# Mutating a minibinder against a plant glutathione transferase

Target, a glutathione transferase from a flowering plant: MTEEMKLFGFWTSPFSRRVEVGLRLKGIPYEYIEEDLTNKGPLLLKYNPVYKKIPVLVHNGKPVAESLVILEYIDETWKGYPILPEDPHERAMARFWAKFLDEKALEGALKDKKFFGGEKIGLVDIVGNNIVFWVRAFQEVVRIELLTAEEFHVLFKWSEEFVGCPIIKGSLPSREKIMTFCKSRLERAK

Starting binder, 63 residues: DDDFSDEEMAKRIAAFVLMSMLRRAIDLYENSDSDTRENLRAVIIMLLEMLQELGNGNMDFFF

Computed backbone of the complex, before any changes:
């Protein structure tokens, strides 16, 4: 009754980390296999021949690729800690947003532009940077660094460019109001 | 370069941020004692609630 579980990954990949977290929350033992992305091994190429990418989860010799697909597979295959919400509507919404969100998509959308509006600030830039400002206030409330500049370089650089514009400084949301909101929401969640 | 409306892109950025924070909070949960896990559980629940509100079109908490 020993189950073979191998995770092919890369140590700095957030996609690989998603799968590792899922396995650990479920209490599923696994063998982690570090890939050299400059010289991918024959087992990775065998198990994901189409995209040749990590992460790949191999369960009793059967491969599953793509981090979000793997998480859904894990959640469906093992009970215990739920990775997705139990409520059907909450579950559908989590899948909807997870399906379309990709940190590479954000980098791709901004990559050759200073702002999403190009050389000038547009609506997406205003909304998005309020979010980053909110995150910094939230992290102070919880005293936990949930996003780091090292891991989210594009996001933080973009935020610095935005905040550096003089006409923006007076329009930033109230830090104290954001902290009060965060404290209220955390008390409700307890 | 207009694959998404400005409103849709803003929602994607919000979802990306909340999901990234959720992923990190779950990651920190792994080696925590019971008191620390309970605090991280509250953070995780709050982030899930915000993701649900975002899915219903509510972004007021960022403004």
């Amino acid at each position: 009754m020993t189950e073979e579980m191998k995770l092919f990954g890369f140590w700095t990949s957030p996609f690989s980390r998603r799968v590792e977290v899922g396995l650990r929350l479920k209490g599923i033992p696994y063998e982690y296999i570090e890939e050299d992305l400059t010289n991918k091994g024959p087992l990775l190429l065998k198990y994901n021949p189409v995209y040749k990418k990590i992460p790949v989860l191999v369960h009793n010799g059967k491969p599953v690729a793509e981090s979000l697909v793997i998480l859904e597979y894990i959640d469906e295959t093992w009970k215990g800690y739920p990775i997705l919400p139990e409520d059907p509507h909450e579950r559908a919404m989590a899948r909807f947003w997870a399906k379309f969100l990709d940190e590479k998509a954000l980098e791709g959308a901004l990559k050759d532009k200073k702002f999403f509006g190009g050389e000038k600030i547009g609506l997406v830039d205003i909304v998005g940077n309020n979010i980053v400002f909110w995150v910094r206030a939230f992290q102070e409330v919880v005293r936990i660094e949930l996003l780091t500049a090292e891991e989210f370089h594009v996001l933080f650089k973009w935020s610095e460019e935005f905040v550096g514009c003089p006409i923006i400084k007076g329009s930033l949301p109230s830090r104290e109001k954001i902290m009060t909101f965060c404290k209220s929401r955390l008390e409700r969640a307890k | 370069d207009d694959d998404f409306s400005d409103e849709e892109m803003a929602k994607r950025i919000a979802a990306f941020v909340l999901m990234s924070m959720l992923r990190r909070a779950i990651d920190l949960y792994e080696n925590s004692d019971s008191d620390t896990r309970e605090n991280l559980r509250a953070v995780i629940i709050m982030l899930l609630e915000m993701l649900q509100e975002l899915g219903n079109g509510n972004m007021d908490f960022f403004f």

The site is largely helical and hydrophobic. Binder helix 1 runs past target Val124, Val127, Ile131 and Phe152, helix 2 covers target Phe138 and Arg185, and the tail lies near target Trp134. All structures and outcomes here are computed predictions, untested by experiment. Each variant is made from the best design so far, called the template.

## A25Y

Benchmarked against the template, A25Y ranks far lower for predicted binding. Binder Ala25 only grazes target Leu146, and with tyrosine there is no reliable pose. The ring probably has too little room.

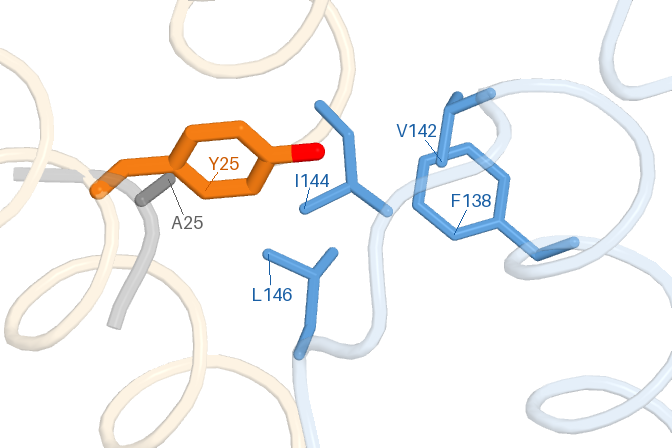
A25Y on the earlier pose near target Phe138, Val142, Ile144 and Leu146, with the old side chain gray, the new orange and the target blue. Here and below, any dashes link polar atoms that lie close in one sampled model; a bond that most other predictions lack is treated as absent in the text.

## A42R

The modeled complex suggests that A42R leaves binding about unchanged. Binder Ala42 rests against target Ala189, while arginine only brushes Leu186, Ala189 and Lys190. The pose shifts and binder Glu49 loses its salt bridge to target Arg188, apparently at little cost.

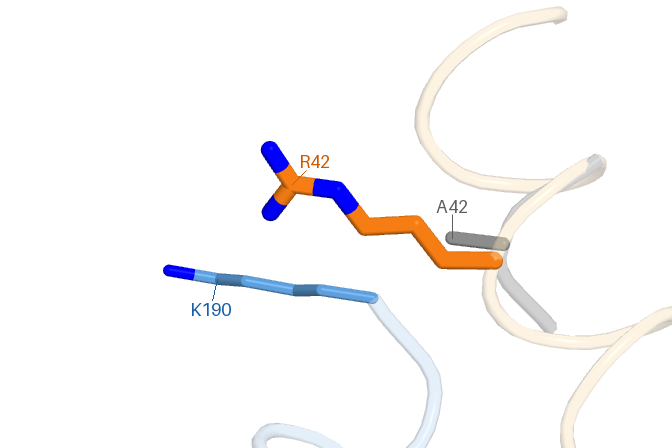
A42R beside target Lys190.

## D6E/A25K/I45A

This variant's predicted grip is far looser than the template's. No dependable pose emerges. In the template, binder Asp6 meets target Leu123 and Val124, and binder Ile45 meets target Ala189. Enlarging Ala25 again is a suspect, though not isolated here.

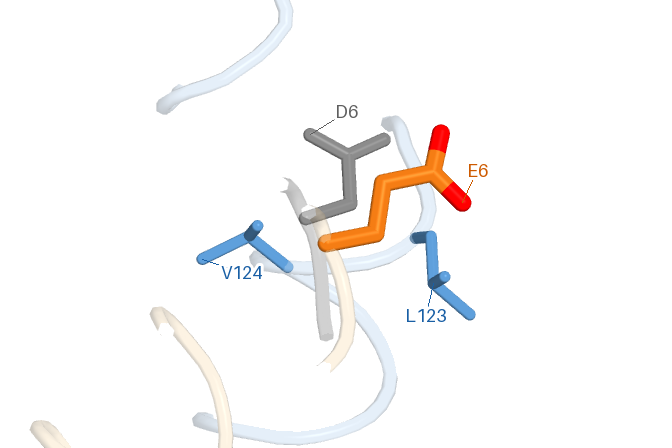
D6E on the earlier pose, with target Leu123 and Val124.

## E53F

Against the template, E53F ranks lower for predicted binding. Binder Glu53 forms a salt bridge with target Arg185, which phenylalanine cannot replace. The variant's pose is uncertain, but the charge pair likely matters.

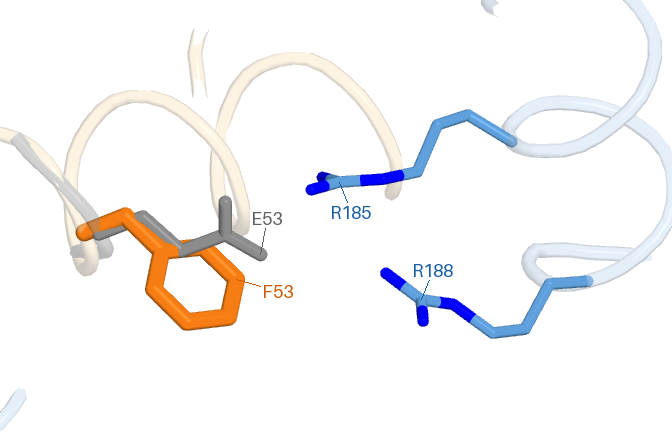
E53F on the earlier pose, with target Arg185 and Arg188.

## R12H/E30L/I45G

Modeling suggests that these mutations make little difference to binding. Binder position 12 gains a faint touch on target Leu101, position 30 stays off the interface, and Gly45 keeps little of isoleucine's contact with target Ala189. That contact seems dispensable, although a shifted pose may compensate.

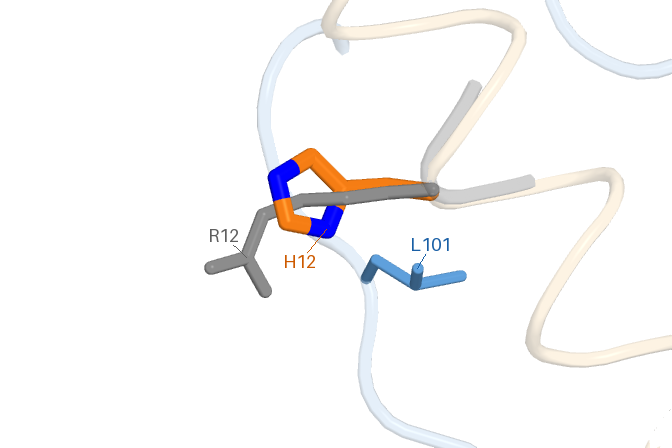
R12H beside target Leu101.

## F16N/M19F/M46L

The predicted grip is about as tight as before. Binder Phe16 lies against target Leu101, Glu103, Leu106 and Phe152, whereas asparagine hydrogen-bonds to the backbone of target Phe100. Binder Leu46 keeps methionine's contacts except target Cys182, and position 19 has no steady partner. Gains and losses could be canceling.

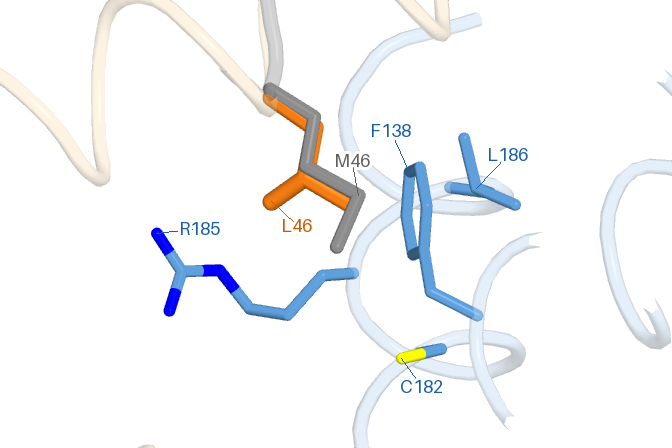
M46L among target Phe138, Cys182, Arg185 and Leu186.

## D27S/E30K/A42P

This variant ranks about level with the template for predicted binding. Binder positions 27 and 30 make no lasting target contact. Pro42 adds target Leu186 and Lys190 to alanine's contact with Ala189, with no net benefit.

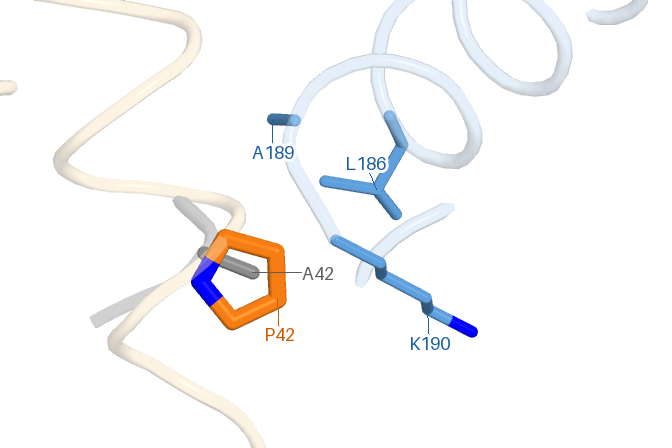
A42P with target Leu186, Ala189 and Lys190.

## S5E/R12L/F16V

The modeled complex suggests that this combination tightens binding, and it becomes the template. Binder positions 5 and 12 previously had no steady partners. Now Glu5 meets target Arg95, and Leu12 meets target Lys99 and Leu101. The smaller Val16 keeps target Leu101 and Phe152 and adds Asp102.

In the shifted pose, binder Val17 reaches target Leu147 and binder Leu18 reaches target Trp134. Helix 1 may be seated better, but no single mutation can take the credit.

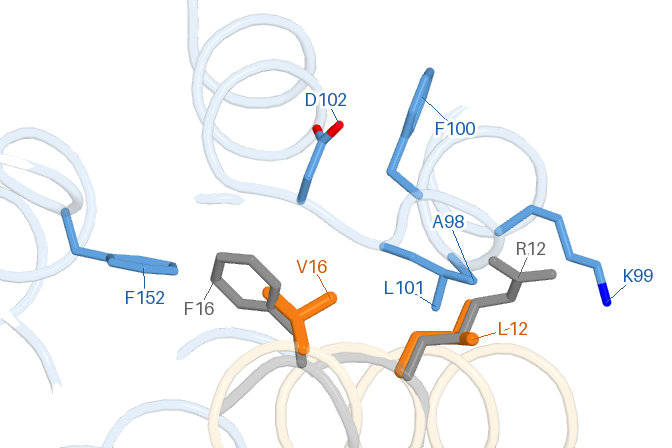
F16V and R12L with target Ala98, Lys99, Phe100, Leu101, Asp102 and Phe152.

## D3Y/M50E/D60S

The computed grip is far looser than before. Binder Met50 trades its packing against target Trp134 for a glutamate salt bridge to Arg185. Binder position 3 loses target Leu68, and position 60 stays unengaged. Binder Leu18 and Met21 also leave Trp134, so the new charge pair seems poor compensation for lost hydrophobic cover.

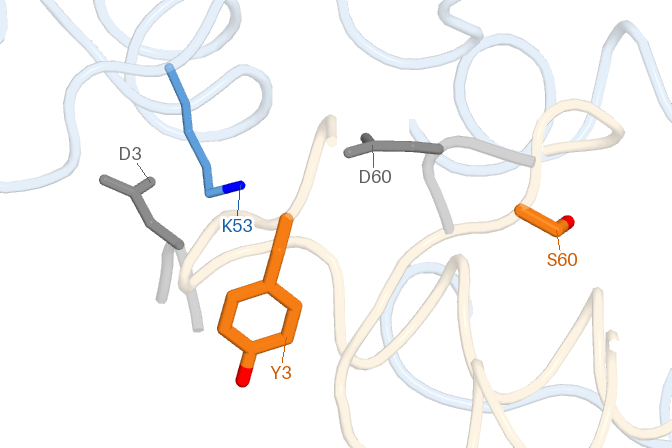
D3Y and D60S, shown with target Lys53.

## M46V

Benchmarked against the template, M46V ranks higher for predicted binding and is carried forward. Valine keeps target Phe138, Arg185 and Leu186 but gives up Trp134 and Ala189, while binder Glu49 gains a salt bridge to target Arg185. A compact side chain may let helix 2 fit better despite touching less.

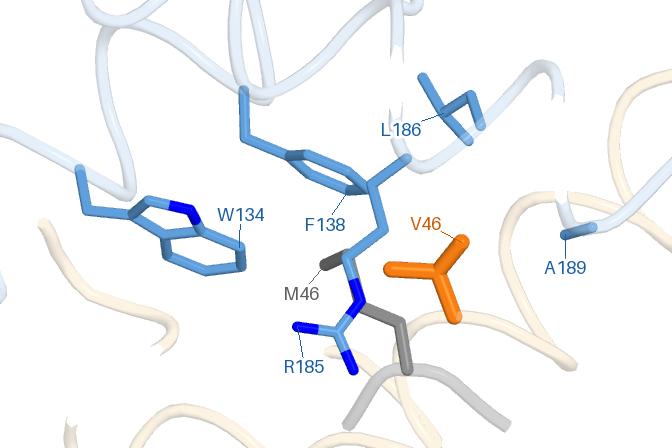
M46V among target Trp134, Phe138, Arg185, Leu186 and Ala189.

## M50Q

The model suggests that M50Q loosens binding. Binder Met50 sits against target Trp134, whereas glutamine only skims it and Arg185. Binder Phe61 picks up the tryptophan, but that is not enough. Glutamine is close to methionine in size, so polarity is the likely problem.

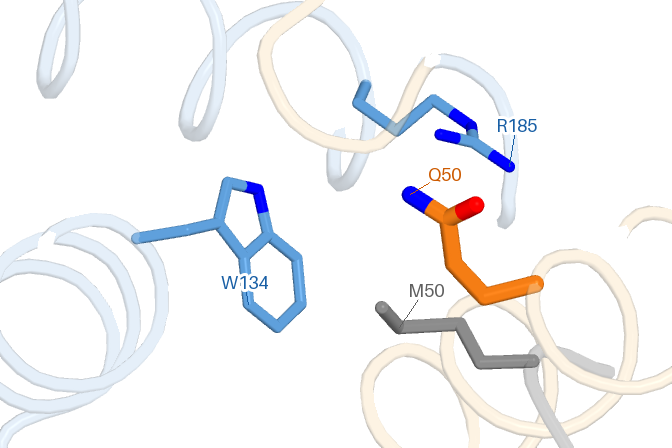
M50Q with target Trp134 and Arg185.

## D2N/A25E/F62N

The predicted grip is much looser, and no trustworthy pose is found. Binder Asp2 has no steady partner to lose. Asparagine removes the Phe62 ring that covers target Ile131 and Trp134, and glutamate enlarges binder position 25. Either could be responsible.

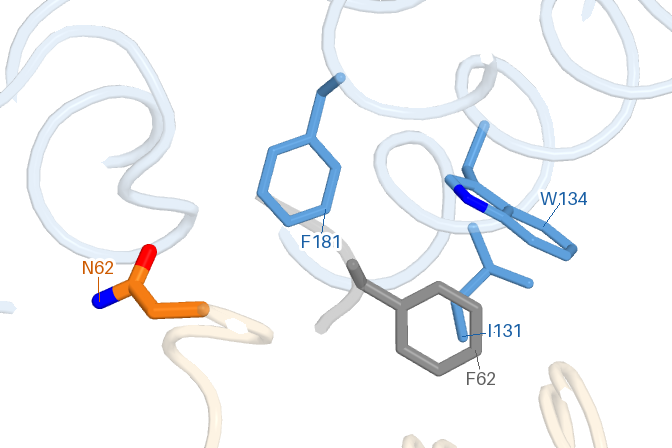
F62N on the earlier pose, with target Ile131, Trp134 and Phe181.

## F4E/A10I/M59L

This variant ranks above the template for predicted binding and replaces it. Binder Ala10 touches only target Val127, while isoleucine spans Val124 and Val127. Binder positions 4 and 59 stay off the target, and the shifted pose brings binder Phe63 to target Pro173. Better filling of the valine patch is plausible, though A10I is not tested alone.

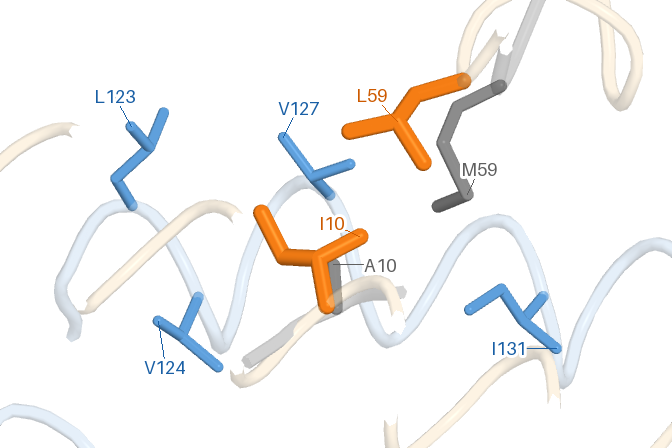
A10I and M59L, shown with target Leu123, Val124, Val127 and Ile131.

## D27S/V43M/I45L

The modeled complex suggests that these mutations greatly loosen binding. Binder Met43 keeps target Phe138 but swaps valine's contact with Val142 for Leu146 and Leu186. Binder Leu45 still meets target Ala189, and position 27 stays free.

Helix 2 gains contacts with target Lys190, but binder Ala14 loses target Ile131, and binder Leu18 and Met21 lose target Trp134. The longer methionine may be levering helix 1 out of place.

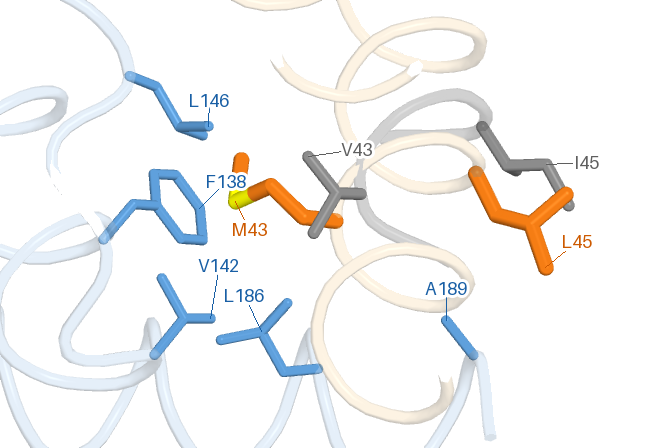
V43M and I45L with target Phe138, Val142, Leu146, Leu186 and Ala189.

## V16F/V46M/N56D

The predicted grip is looser than before. Binder Phe16 gains target Leu101 and Glu103 but loses Leu106, Met46 touches the same residues as valine, and position 56 has no steady partner. The shifted binder loses contacts with target Ile131, Leu147 and Pro173. This fits the earlier preference for Val46, though Phe16 may contribute.

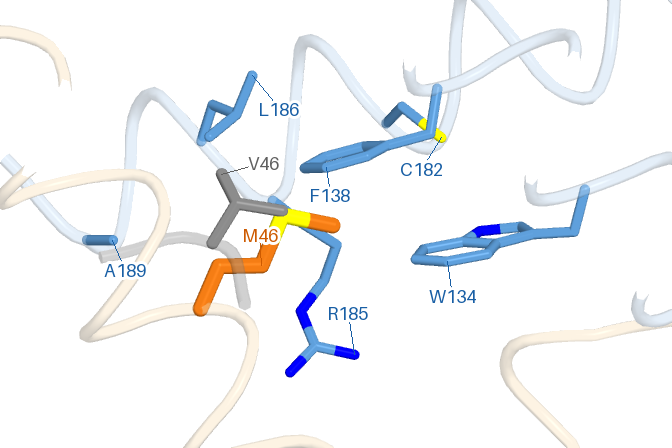
V46M among target Trp134, Phe138, Cys182, Arg185, Leu186 and Ala189.

## A14V/S20G/N56H

Compared with the template, this variant ranks about equally for predicted binding. Binder Val14 meets target Ile131 as alanine does, Gly20 weakens serine's contact with target Phe152, and position 56 stays unengaged. Contacts elsewhere reshuffle without a clear net effect.

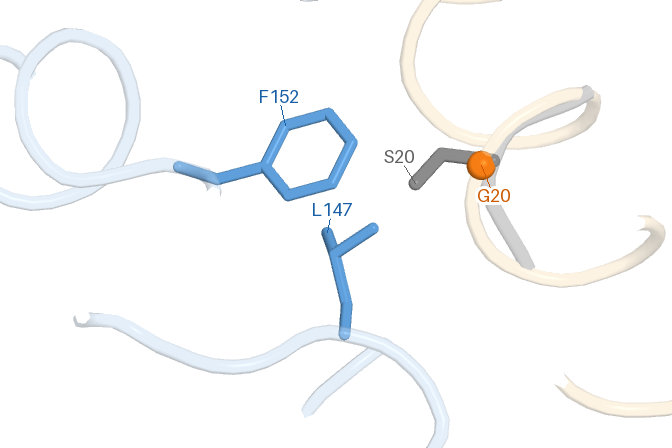
S20G with target Leu147 and Phe152.

## N39L

Modeling suggests that N39L does not appreciably change binding. Binder Asn39 has no steady partner, while leucine reaches target Val142, and binder Leu47 gains target Trp134. The contacts do not explain why this brings no benefit.

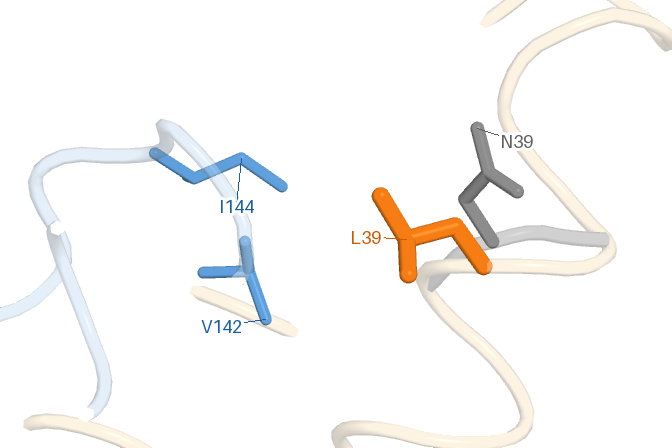
N39L with target Val142 and Ile144.

## What this target wants from a binder

The best design combines S5E/R12L/F16V, M46V and F4E/A10I/M59L. It is predicted to bind far better than the start, with a confidently modeled interface.

Final binder: DDDEEDEEMIKLIAAVVLMSMLRRAIDLYENSDSDTRENLRAVIIVLLEMLQELGNGNLDFFF

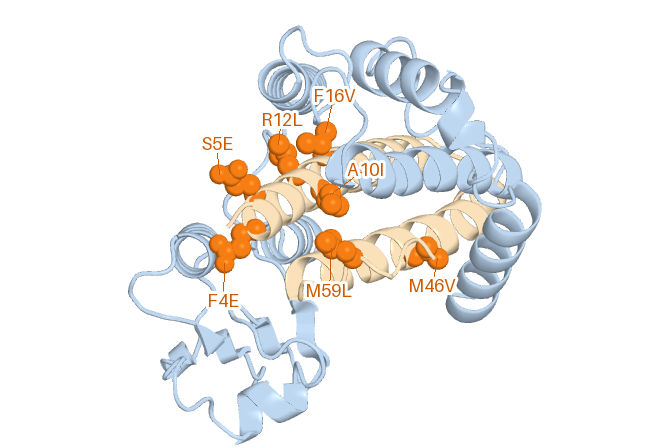
The final complex, with the target pale blue, the binder pale orange and side chains that differ from the start as orange spheres.

The predictions favor a continuous hydrophobic face on helix 1. Binder Met9, Ile10, Ile13 and Val17 cover the stretch from target Phe116 and Val124 to Ile131 and Leu147, and binder Val16 meets target Phe152. Binder Met21 reaches target Trp134, Val135 and Phe138. Nonpolar cover of that tryptophan, shared with binder Leu18, Met50 and Phe62, looks especially valuable.

On helix 2, they favor compact valines at 43 and 46 against target Phe138, with the clearest evidence at 46. They also favor an acid at binder position 53 to pair with target Arg185, which binder Glu49 engages too.

The models argue against enlarging binder Ala25, making position 50 polar, or replacing Glu53 with a hydrophobic ring. Binder positions 39 and 42 tolerate the mutations tried but gain nothing, so extra contacts alone are a poor guide to predicted binding.